# Side-chain replacements in a minibinder against an EF-hand protein

The target is an EF-hand domain-containing protein from Chromadorea.

Target sequence: MSHFTEADLKKIYDANDVDGNGLFDLAETKKAYAQLGAHAKHIDNFEAEFNKRAKDGHISFDDFKHFAVLQ

Starting minibinder: SLRRLLRRIRRALRAMIREVRRVQGMPRVDPELRRRLQSKSDLYVAQFQRGDAKDEALAEQALGNVQRLLAVAQEAEAEARAAQ

Modelled complex:
Amino acid sequence: MSHFTEADLKKIYDANDVDGNGLFDLAETKKAYAQLGAHAKHIDNFEAEFNKRAKDGHISFDDFKHFAVLQ
Amino acid sequence: SLRRLLRRIRRALRAMIREVRRVQGMPRVDPELRRRLQSKSDLYVAQFQRGDAKDEALAEQALGNVQRLLAVAQEAEAEARAAQ
């Protein structure tokens, strides 16, 4: 059984972090989420889940964890 | 001092804004990178205008963020010019 950990998620997150500050807007979050494949949490309204967590239109890695199924 | 750091941030923000604007006018730069640069530029301006950097540690972090975004924008411009 394959385990997808927080460290695995962080690698994907960091690969999409253009300036290294750890903050993603909606479009960047969607791009990183698309790379999760089978580990993506099913989300009916992606923008609503993003806006619920965002500050100044941006989320952090801690927020991004809510978009993935972690073991 | 905090005051000196805030002056440095203001100068760096001006440089960042100019460079991001220049990059917006360069169609050879990846459209997604142009969008991302503008989004981050707006974020860092808003943070500074709001006074988020209340001590030296926060101010140093803010300055670093602005300087890194400026560097990304400068690299994008340089790459686009080399491809001409």

All structures and binding outcomes reported here come from computation, not from experimental measurement.

Mutant 1. A46R, in the binder's second helix, is favored by the calculation and becomes the working design. Alanine has no lasting contact with the target, whereas arginine reaches target loop residue D56, forming a salt bridge and a hydrogen bond to its backbone. This pairing probably explains the gain, although binder K40 also shifts from target D19 toward E28 and H58.

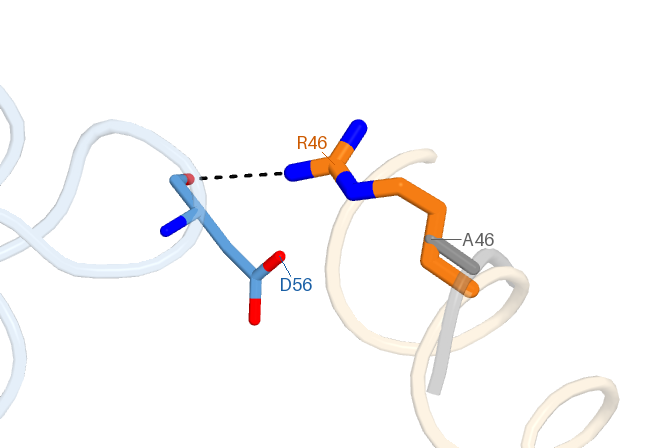
A46R beside target D56, with the old side chain in gray, the new one in orange and target residues in blue. Each close-up shows one of several predicted models, with close polar atoms joined by dashes; the text follows the consensus of the predictions, so the two can differ.

Mutant 2. The calculation disfavors L43F. Leucine, in the second helix, rests against target D56 and H58, while the phenylalanine mutant cannot be placed reliably on the target. The larger, rigid ring may not fit that space.

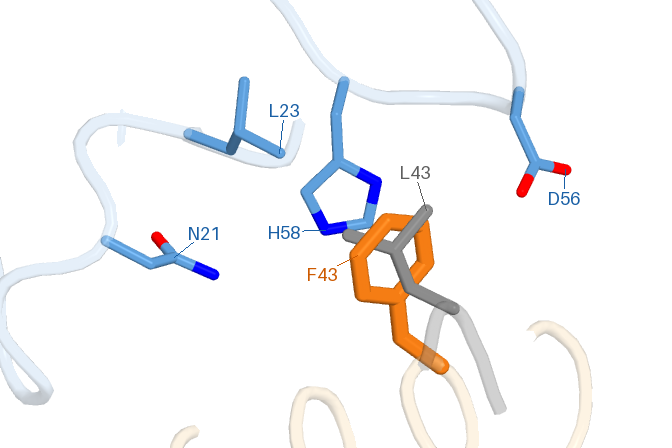
L43F with target N21, L23, D56 and H58.

Mutant 3. R35L is disfavored. This second-helix arginine forms a salt bridge with target D25, which nonpolar leucine cannot replace. Binder K40 regains target D19 and binder Y44 loses its packing against target N21, but the missing charge pair is the likeliest cause.

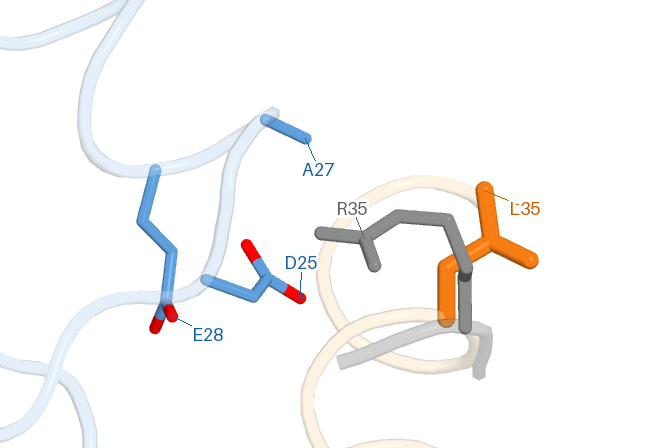
R35L with target D25, A27 and E28.

Mutant 4. R35Y is strongly disfavored, and the model gives no dependable complex. Tyrosine gives up the salt bridge to target D25, and its bulky ring may be an added burden.

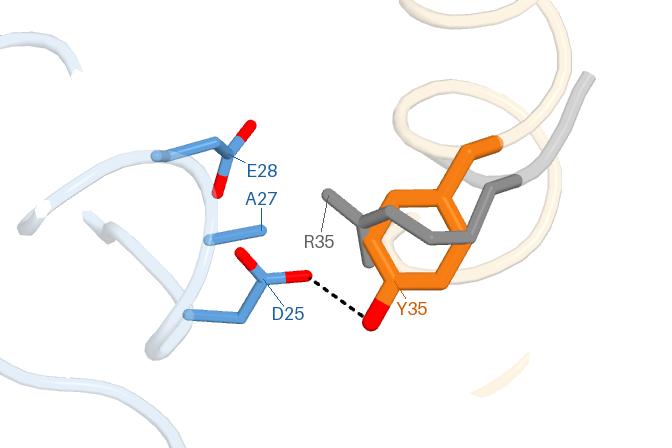
R35Y near target D25, A27 and E28.

Mutant 5. The conservative replacement R36K, also in the second helix, is disfavored. Arginine lies against target V18 and E28, close to the like-charged K31; with lysine, the binding mode is uncertain. Positive charge alone seems insufficient, perhaps because the site suits arginine's longer reach and broad, flat tip.

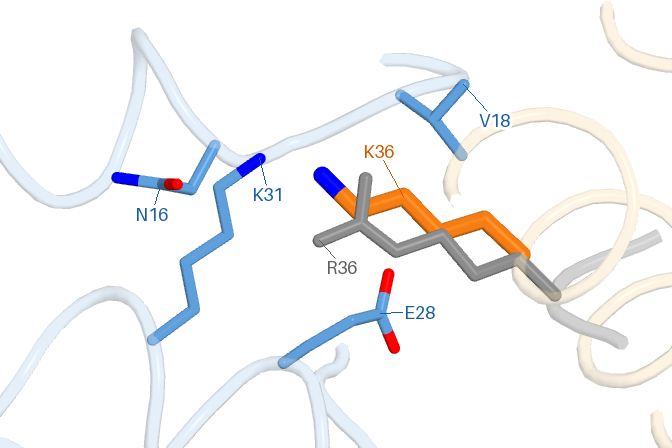
R36K with target N16, V18, E28 and K31.

Mutant 6. The calculation strongly disfavors L69E, in the third helix. Leucine sits against target loop residue D19, and the mutant has no reliable docked arrangement. Glutamate would exchange that nonpolar surface for a negative charge beside an aspartate, a probable source of repulsion.

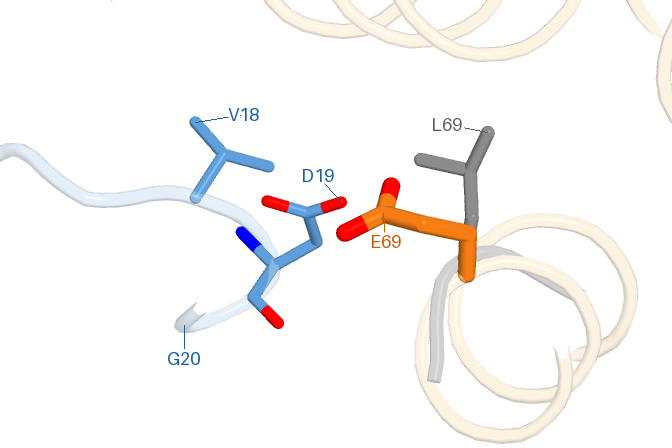
L69E overlaid on the earlier design's pose, with target V18, D19 and G20.

Mutant 7. R35H is disfavored. Histidine hydrogen-bonds to target D25, and binder K40 gains packing against target L23, but the salt bridge is gone. A shorter, mostly neutral side chain appears to be an incomplete substitute for arginine.

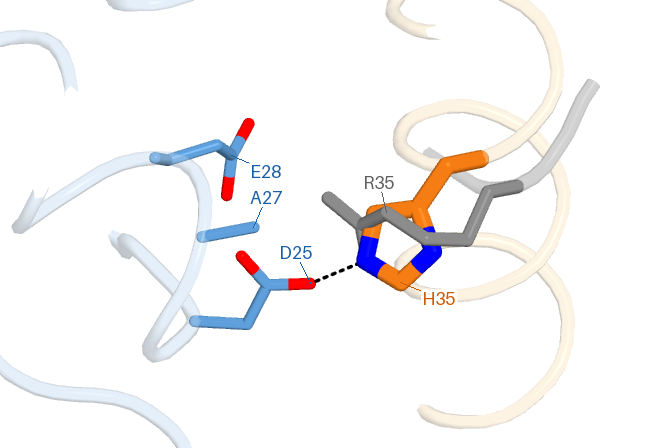
R35H beside target D25, A27 and E28.

Mutant 8. E60R, in the third helix, is favored and joins A46R in the working design. Neither side chain touches the target consistently, and binder R68 loses its hydrogen bond to the backbone of target D19, so the contacts do not explain the gain. Longer-range attraction to the acidic target surface is one possibility.

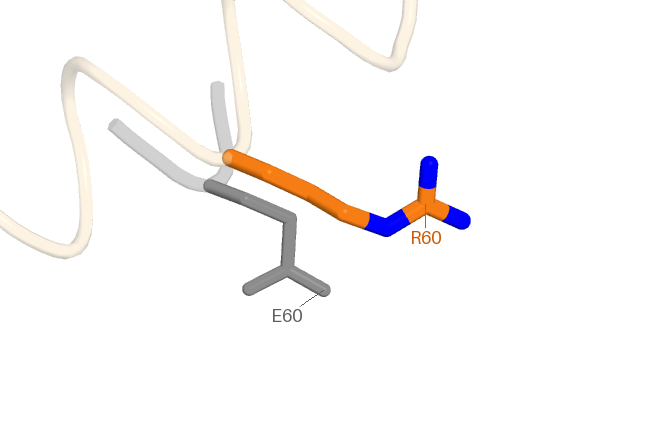
E60R, with no target residue close enough to be drawn.

Mutant 9. R50L is strongly disfavored. It removes a salt bridge from the second helix to target D56 and leaves the complex poorly defined. Binder R46, which pairs with the same aspartate, apparently cannot compensate.

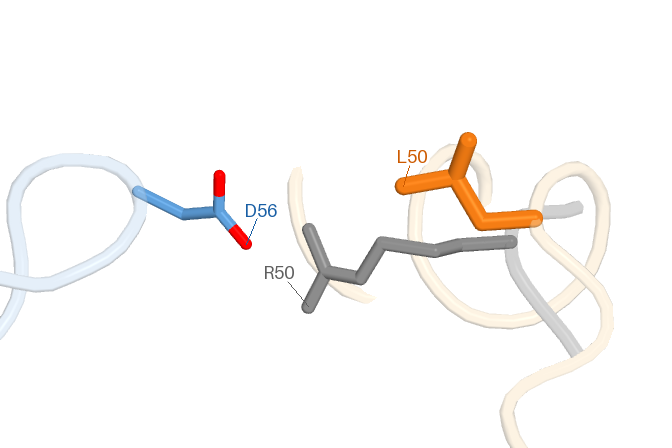
R50L with target D56.

Mutant 10. The calculation also strongly disfavors R68M. In the working design, this third-helix arginine hydrogen-bonds to target N21; with methionine, no trustworthy placement emerges. Methionine is long and flexible but lacks arginine's charge and hydrogen-bond donors, either of which may matter beside this acidic loop.

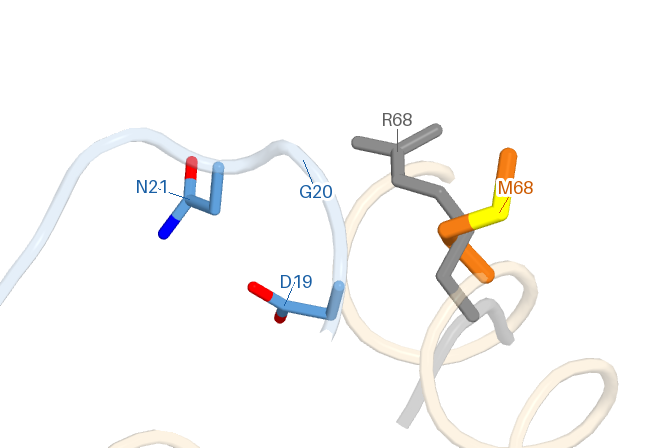
R68M with target D19, G20 and N21.

Mutant 11. N65K, in the third helix, is strongly favored and is carried forward with A46R/E60R. Both asparagine and lysine lie against target N21 and hydrogen-bond to it through their own backbone. These unchanged contacts do not account for the gain, though the added positive charge may complement the nearby target aspartates.

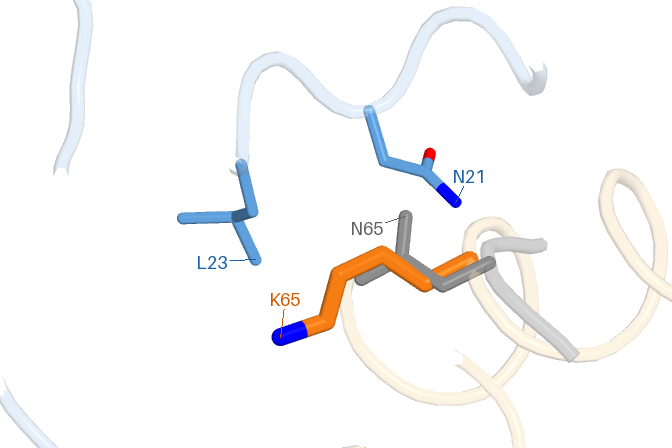
N65K beside target N21 and L23.

Mutant 12. The charge reversal R36E is strongly disfavored. Arginine now hydrogen-bonds to the backbone of target N16, contacts V18 and forms a salt bridge with E28, whereas the mutant cannot be docked with confidence. Glutamate could in principle pair with target K31, but losing these interactions and facing E28 probably costs more.

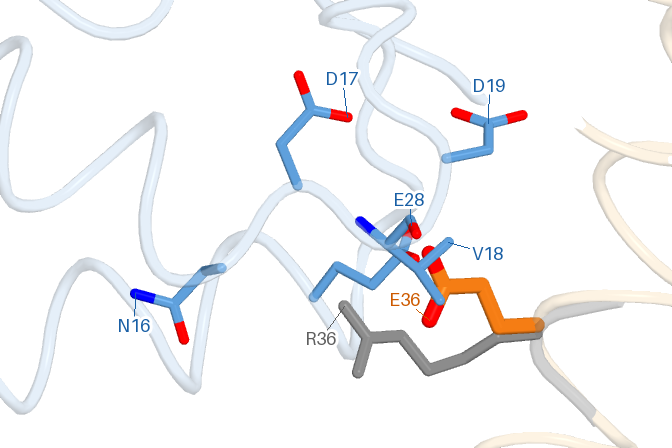
R36E overlaid on the earlier design's pose, with target N16, V18 and E28.

Mutant 13. The calculation strongly disfavors S39K. The small second-helix serine hydrogen-bonds to target D25, and lysine leaves the binder's position unresolved. Although its charge complements aspartate, lysine is probably too long for this close approach.

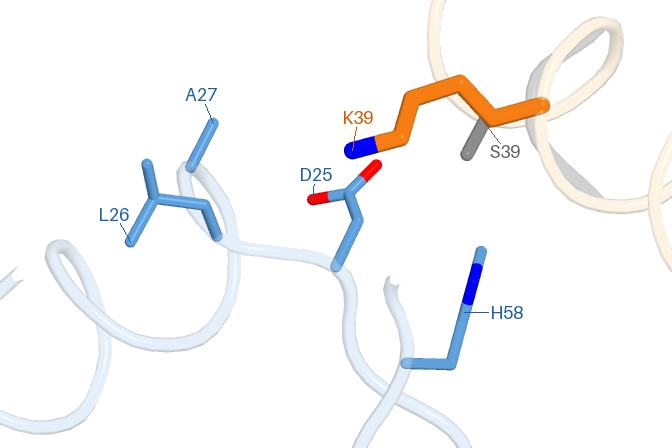
S39K overlaid on the earlier design's pose, with target D25, L26, A27 and H58.

Mutant 14. R46N is disfavored. Arginine provides both packing and a salt bridge at target D56, while the shorter, neutral asparagine makes no persistent contact. Like the original alanine, it seems to lack the necessary reach and charge.

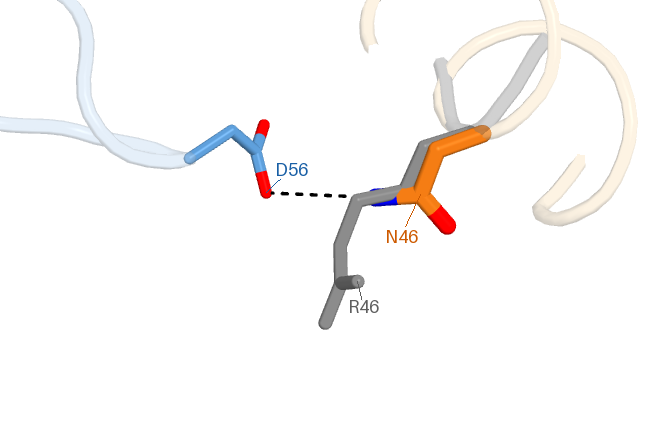
R46N with target D56.

Mutant 15. R46Y is strongly disfavored. Tyrosine still touches target D56 but cannot form the salt bridge. Binder L43 and Y44 lose packing against target L23 and N21, respectively, while binder K40 gains it at L23. Contact without charge appears inadequate, and the ring may disturb its neighbors.

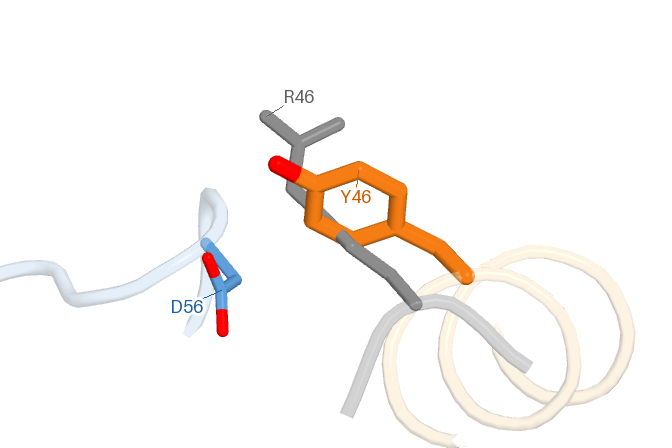
R46Y beside target D56.

Mutant 16. The calculation strongly disfavors L69V. Valine keeps the contact with target D19, and binder R36 loses its hydrogen bond to the backbone of target N16. These changes hardly explain so large an effect. Valine's shorter reach and weaker helix-forming tendency may contribute.

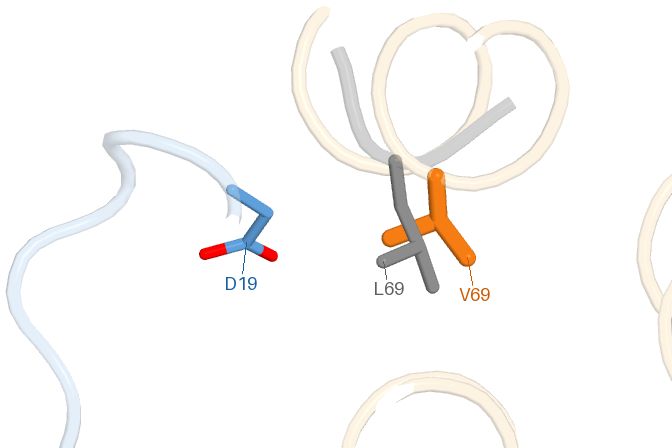
L69V with target D19.

Mutant 17. L43F, now made in the A46R/E60R/N65K background, is strongly disfavored. Leucine here nestles against target L23 as well as D56 and H58, and phenylalanine again yields no convincing complex. The repeated result suggests a site with little room for an aromatic ring.

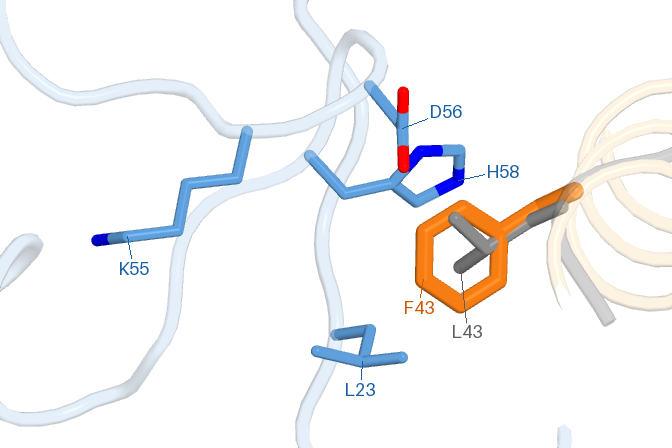
L43F with target L23, K55, D56 and H58.

Mutant 18. R35D is strongly disfavored. Aspartate loses the salt bridge to target D25 and probably repels that residue. The disruption extends further: binder R36 loses its salt bridge to target E28, binder K40 its hydrogen bond to target H58, and binder Y44 its packing against target N21.

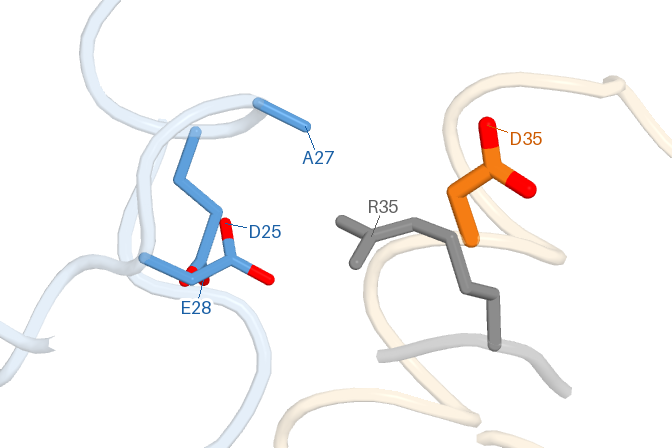
R35D near target D25, A27 and E28.

The best design overall is A46R/E60R/N65K. The calculation strongly favors it over the starting minibinder and predicts its interface with confidence.

Final sequence: SLRRLLRRIRRALRAMIREVRRVQGMPRVDPELRRRLQSKSDLYVRQFQRGDAKDEALARQALGKVQRLLAVAQEAEAEARAAQ

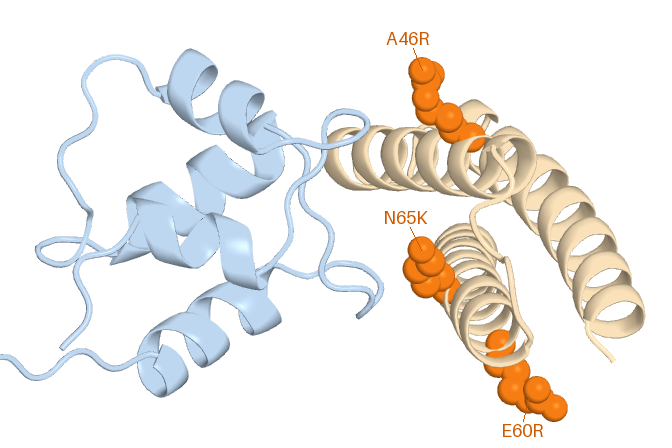
The final complex, with the target in pale blue, the binder in pale orange and the side chains that differ from the start as orange spheres.

Against this target, the predictions favor a positively charged binder face with closely fitting uncharged residues set into it. On the binder's second helix, arginine is preferred at position 35 for target D25, at 36 for target E28 and the N16 backbone, and at both 46 and 50 for target D56. Between them, position 39 appears to need a small hydrogen-bonding side chain such as serine, and position 43 a leucine against target L23, D56 and H58. Binder K40, paired with target E28, and binder Y44, hydrogen-bonded to target D19 and N21, also carry the modelled interface, but neither is tested by replacement.

On the third helix, the predictions favor arginine at 68 for target N21 and leucine at 69 against target D19, which the untested binder V72 also touches. Lysine at 65 and arginine at 60 are favored without forming new contacts, possibly through overall charge.

The calculation argues against acidic residues at binder positions 35, 36 and 69, aromatic rings at 35, 43 and 46, and neutral substitutes for the interface arginines. Even similar side chains, such as lysine at 36 or valine at 69, are disfavored. So is lysine at 39, which suggests that added positive charge helps predicted binding only where there is room for it.